# A minibinder against a BPSL0067 family protein

The surface this binder covers is a patch of strands and loops, rich in nonpolar and aromatic side chains, on a BPSL0067 family protein from Betaproteobacteria. All structures and binding changes here are computed, and none is confirmed by measurement.

Target: MWKKGARVKGNNSIRPGTAIATFDSRGKYYGHAAIYINQTAAGINVYDQWNGMPLHYRPIFFKGHGYVSNDGDQFYVIE

Starting three-helix binder: DEAAFLEFAFRLEDDPGYDRRLVIALEVLFHILPHQKKNAPDRPNFKRAVRFLRRLLKRLMKSSNPAVRKIARRSMKRLEKLQ

In silico complex, binder last:
Amino acid sequence: MWKKGARVKGNNSIRPGTAIATFDSRGKYYGHAAIYINQTAAGINVYDQWNGMPLHYRPIFFKGHGYVSNDGDQFYVIE
Amino acid sequence: DEAAFLEFAFRLEDDPGYDRRLVIALEVLFHILPHQKKNAPDRPNFKRAVRFLRRLLKRLMKSSNPAVRKIARRSMKRLEKLQ
């Protein structure tokens, strides 16, 4: 079972290749998981796959709208 | 290339907790593969992701960590059944 770890936003100690995800209010995995690469002021750069796209590098912007999977603020390291 | 970068990231083997992070990362990578399979009209992208994982797993099967090697062998069997 995946455990909710440290928040990704602002955490520059996270190594590339680290698994990250969104979690619900109980701290259980819920929503989206991805592979962390790095982050900028605008968001988190990850490898993941959605909507028929290949596994590829894309940003998940902070303060994103809609589902939690589109909001970089909602991501935590998986422990 | 994406595959080359992820292989580099996983080669941080002298980093404390590397093997644990890698196991969880593999769990995530397999978790997202069914979404590629369910998008059947885009089979080339599914095949590309499978090729990436095969390269990654072959490298992990040569890890100095026996737990990582064991997980990599099991993951390779899982990957081959998806094809």

Each candidate is built from and compared with the reference, the best design so far. Changed residues are always the binder's, and the residues they touch are the target's.

## Across the three helices

Problem: E2 rests on target Y47, R20 grazes E79, R21 grazes R15 and T18, and E27 hydrogen-bonds to W2. Are E2->A, R20->P, R21->I and E27->D together likely to strengthen binding?

Solution: No, they probably weaken it greatly. No reliable pose emerges. Proline may disturb helix 2, and the shorter aspartate may miss W2.

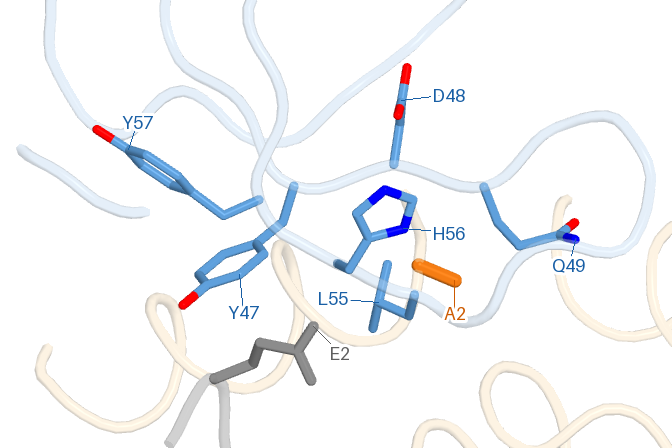
E2->A overlaid on the reference pose near target Y47 and L55, with old side chains gray, new ones orange and target residues blue. Each close-up shows one of several predicted models, with close polar atoms joined by dashes; the discussion ignores those that don't recur across predictions.

Problem: L12 has no steady contact, A25 grazes target G17, A19 and I35, H31 hydrogen-bonds to Y29 and touches W2, and N45 hydrogen-bonds to G52's backbone beside M53 and P54. Suppose L12->Y, A25->M, H31->F and N45->L were present. Would the binder be poorer?

Solution: No, it is predicted to be better, and becomes the reference. Y12 reaches P16, M25 meets I35, F31 lies against W2 and Y29, and L45 covers G52, M53 and P54. The pose shifts, bringing binder F5 onto I35 and L55 and F8 onto P16. Added nonpolar contact plausibly outweighs the lost hydrogen bonds, though no single change can be credited.

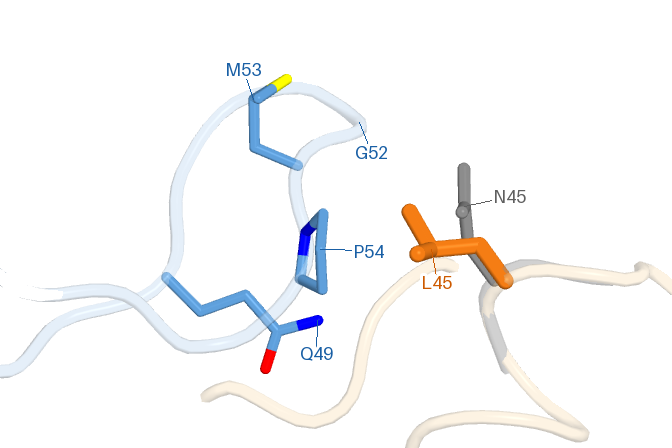
N45->L by target G52, M53 and P54, with the old binder overlaid on the new pose.

Problem: F5 touches target I35, Y47 and L55, L29 touches L55, and F31 touches W2 and Y29. Do F5->Y, L29->I and F31->R raise, lower or preserve binding?

Solution: They lower predicted binding sharply. R31 keeps both partners, but Y5 only brushes Y47 and I29 loses L55. The added hydroxyl and altered branching may fit this nonpolar patch poorly.

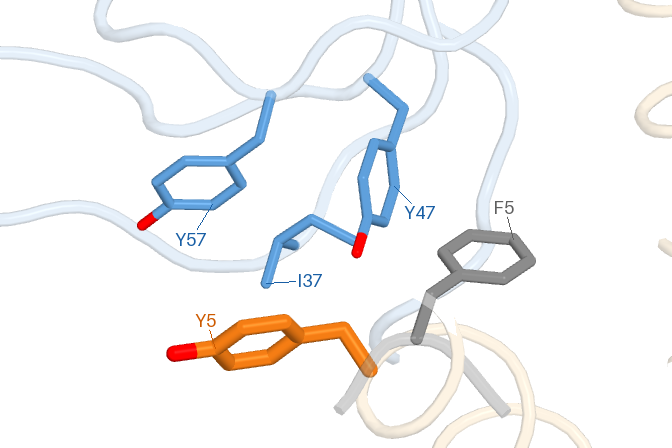
F5->Y near target I37 and Y47, with the old binder overlaid on the new pose.

Problem: D1 skims target Y47 and L55 through Y57, R20 grazes E79, and V28 nestles among W2, A19, A33 and I35. Do D1->I, R20->N and V28->L make a gain-of-binding variant?

Solution: No, the prediction is a heavy loss, without a dependable pose. Leucine may overfill the valine's niche.

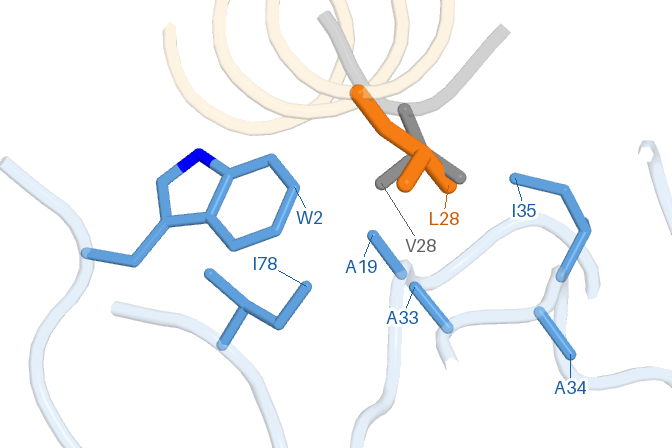
V28->L among target W2, A19, A33 and I35.

## Aromatic contacts and their neighbours

Problem: F8 covers target P16, G17, I37 and Y47, L45 covers G52 through P54, R48 touches P54, and F52 touches L55. What is the expected outcome of F8->H, L45->I, R48->Q and F52->Y?

Solution: Probably diminished binding. H8 keeps only P16, I45 only P54, and Q48 and Y52 hold no steady contact. Thinner packing at both ends of the patch likely explains it.

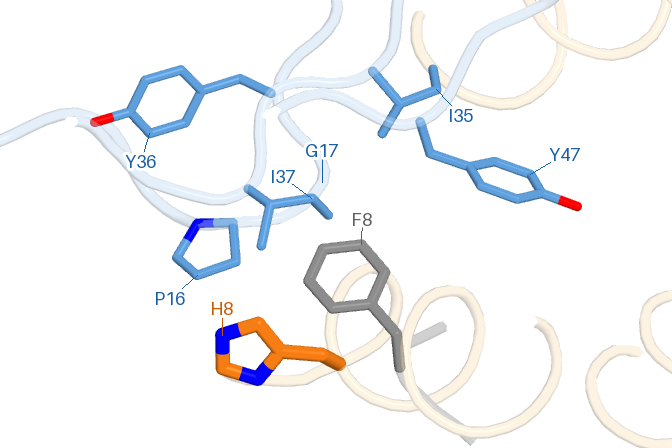
F8->H beside target P16, I37 and Y47.

Problem: Y12 lies on target P16, R20 grazes E79, and L29 touches L55. True or false: Y12->L, R20->E and L29->P would together outperform the reference.

Solution: False, the candidate is predicted to fall far behind, with no trustworthy pose. Proline probably disrupts helix 2, and glutamate could repel E79.

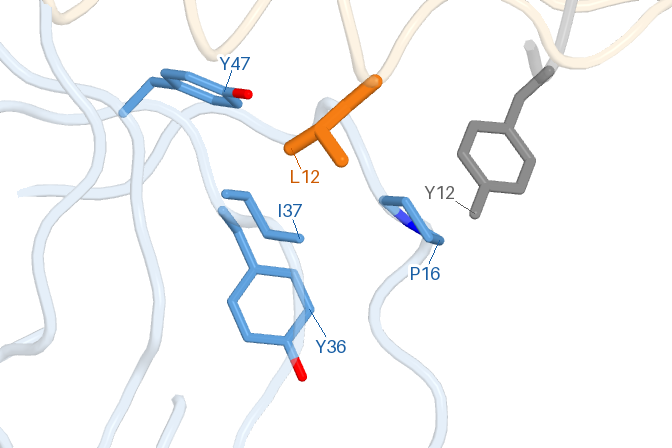
Y12->L near target P16, overlaid on the reference pose.

Problem: E2 skims target P54 and L55, L29 touches L55, I32 touches Q49, and binder A49 has no steady partner. Are E2->M, L29->V, I32->R and A49->V likely to strengthen binding?

Solution: No, they probably weaken it severely. The placement becomes uncertain. V29 may fall short of L55, and R32 may crowd the interface.

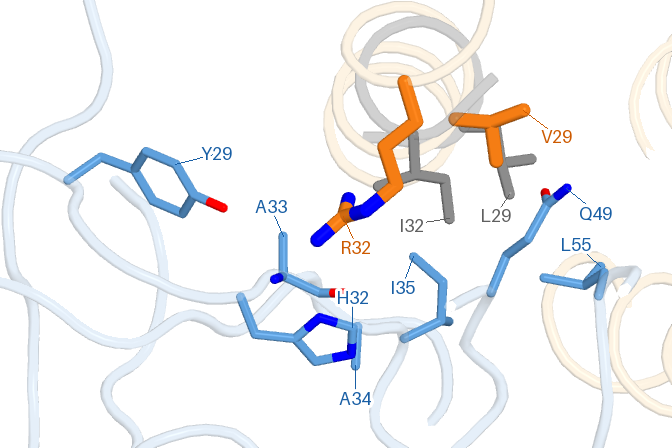
I32->R and L29->V near target I35, Q49 and L55, overlaid on the reference pose.

Problem: F8 covers target P16, G17, I37 and Y47, R20 grazes E79, and E27 hydrogen-bonds to W2. With F8->L, R20->K and E27->G, would the binder be poorer?

Solution: Yes, much poorer in the prediction, which finds no convincing pose. Glycine removes the side chain that bonds to W2 and may loosen helix 2.

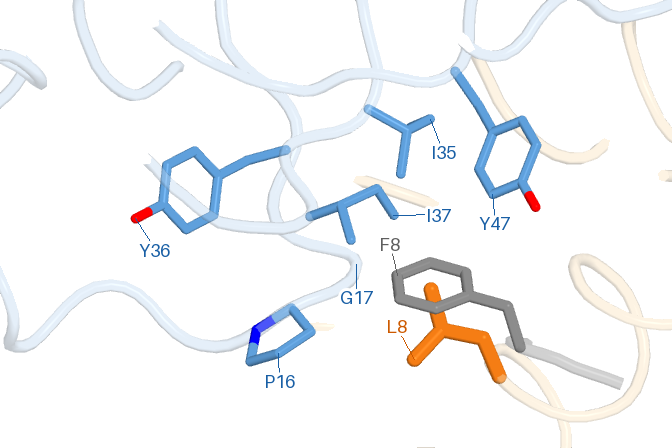
F8->L beside target P16, I37 and Y47.

## The hollow beside target W2

Problem: D1 skims target Y47 and L55 through Y57, Y12 lies on P16, and V28 sits among W2, A19, A33 and I35. Do D1->L, Y12->T and V28->R raise, lower or preserve binding?

Solution: They are expected to lower it drastically. No clear pose remains, perhaps because a long, charged arginine cannot fit a small nonpolar hollow.

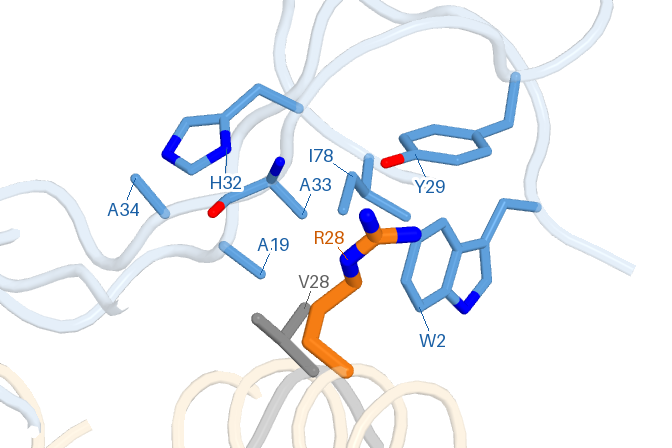
V28->R near target W2, A19 and A33, overlaid on the reference pose.

Problem: V28 occupies that hollow, L45 covers target G52 through P54, binder A49 has no steady partner, and F52 touches L55. Should V28->I, L45->Y, A49->G and F52->W count as gaining binding?

Solution: No, computed binding drops steeply and the pose is unresolved. Three contact residues grow at once, which may hold the surfaces apart.

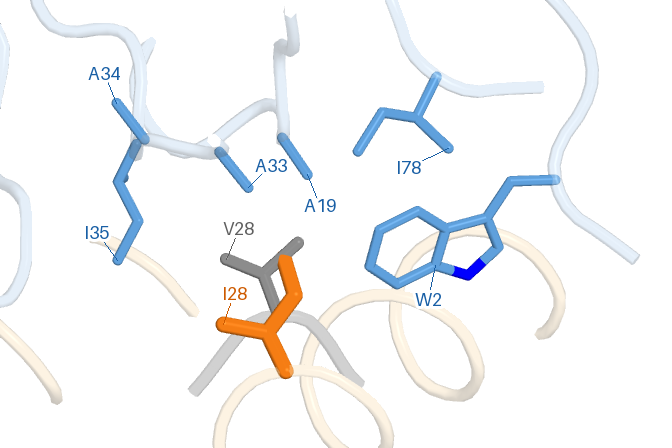
V28->I among target W2, A19, A33 and I35.

## The rim at target R15 and the patch around Y47 and L55

Problem: D15 forms a salt bridge with target R15, R21 touches T18 and the like-charged R15, L29 touches L55, and L45 covers G52 through P54. What should we expect from D15->K, R21->L, L29->F and L45->F?

Solution: Probably much diminished binding, with no secure pose. Lysine would turn an attraction to R15 into repulsion, one possible cause among four changes.

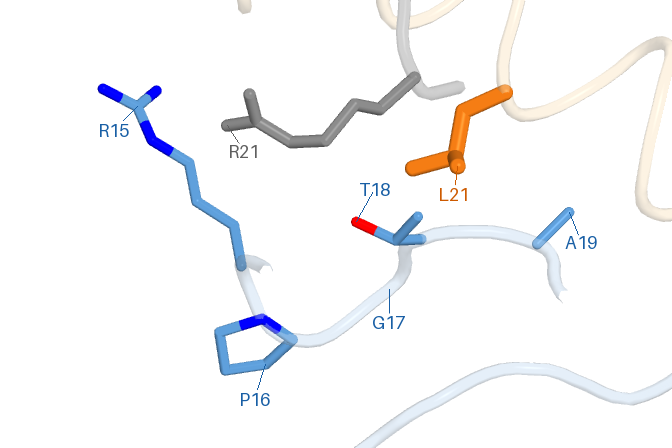
R21->L beside target R15 and T18.

Problem: A4 grazes target Y47, F5 touches I35, Y47 and L55, and V28 fills the hollow by W2. True or false: A4->E, F5->I and V28->I would beat the reference.

Solution: False, they are predicted to do far worse, leaving the placement in doubt. Losing F5's ring may matter, as may one extra carbon at position 28.

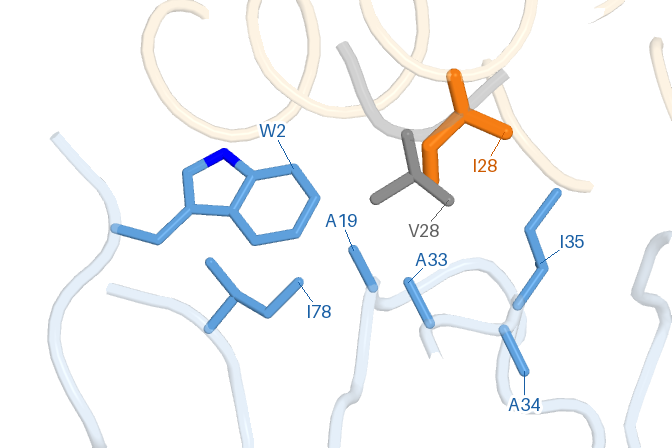
V28->I beside target W2, A33 and I35.

Problem: A4 grazes target Y47, while L29 and F52 both touch L55. Are A4->M, L29->Q and F52->H likely to strengthen binding?

Solution: No, they probably weaken it a great deal. No firm pose appears. Both of these L55 partners turn polar, which likely suits a leucine poorly.

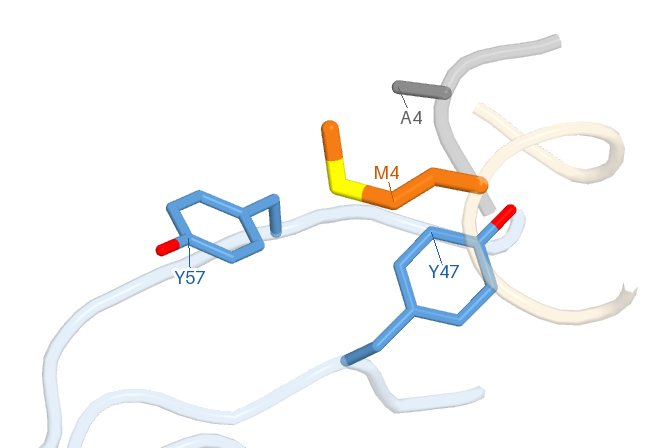
A4->M near target Y47 and Y57.

Problem: F8 covers target P16, G17, I37 and Y47, Y12 touches P16, P34 touches Q49, and F52 touches L55. Suppose F8->L, Y12->R, P34->A and F52->M were present. Would the binder be poorer?

Solution: No, it is predicted to be about as good, and the reference stays. L8, R12 and A34 make no steady contact, while M52 keeps L55. Binder F5 trades I35 and L55 for P16 and I37, perhaps standing in for F8's ring.

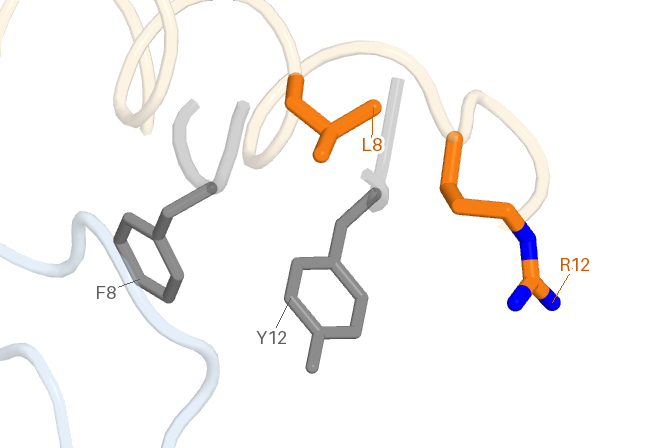
F8->L and Y12->R, with the old binder overlaid on the new pose and no target residue close enough to draw.

Problem: R11 and Q83 have no steady contact, and L29 touches target L55. Do R11->Q, L29->F and Q83->E raise, lower or preserve binding?

Solution: They raise predicted binding, giving a new reference. F29 keeps L55, binder M25 gains G17, and Q11 and E83 still lack partners. The ring may fill the space better, but reduced positive charge could also help. L29->F also appeared in the poor candidate with D15->K, so its companions there look more suspect.

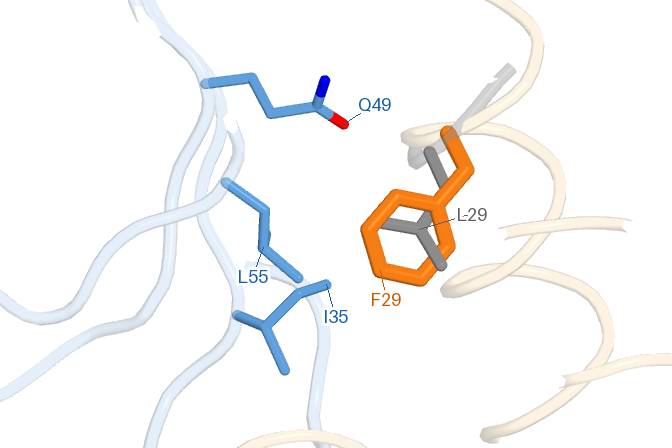
L29->F near target I35, Q49 and L55.

Problem: R20 now has no steady contact, R21 touches target R15 and T18, and F52 touches L55. Do R20->Q, R21->I and F52->L make a gain-of-binding variant?

Solution: No, a large loss is predicted, with no credible pose. Removing like charge near R15 might seem helpful, and the contacts do not readily explain the result.

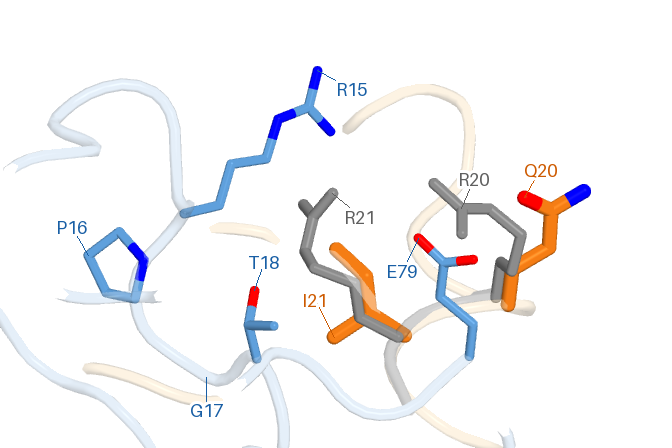
R21->I and R20->Q near target R15, T18 and E79.

## What the target wants

The best design carries L12->Y, A25->M, H31->F, N45->L, R11->Q, L29->F and Q83->E. It is predicted to bind far better than the start, with a confidently modelled interface.

Its sequence: DEAAFLEFAFQYEDDPGYDRRLVIMLEVFFFILPHQKKNAPDRPLFKRAVRFLRRLLKRLMKSSNPAVRKIARRSMKRLEKLE

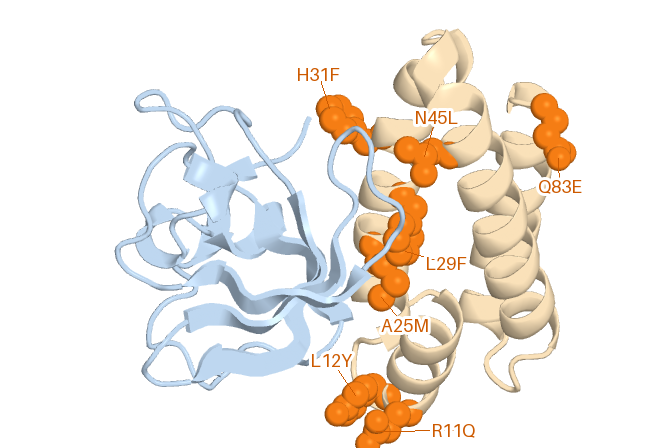
The final complex, with the target pale blue, the binder pale orange and side chains that differ from the start as orange spheres.

The predictions favor broad nonpolar coverage, though changes always came in groups, so each preference is an inference. Helix 2 carries the centre, with I24 on target A19 and I78, M25 on G17 and I35, a compact V28 in the hollow, and F31 against W2 and Y29. Binder F5, F29 and F52 surround target L55, and L45 covers the G52 to P54 loop. Binder F8 and Y12 cover P16, although these rings and F52's seem replaceable in one combination.

At the rim, the predictions favor keeping binder D15 opposite target R15 and E27 beside W2. They also favor leaving R20 and R21 alone, since every candidate altering either fared badly, for reasons that remain unclear. They disfavor anything larger than valine at binder position 28, polar partners for target L55, and new prolines or glycines within the helices.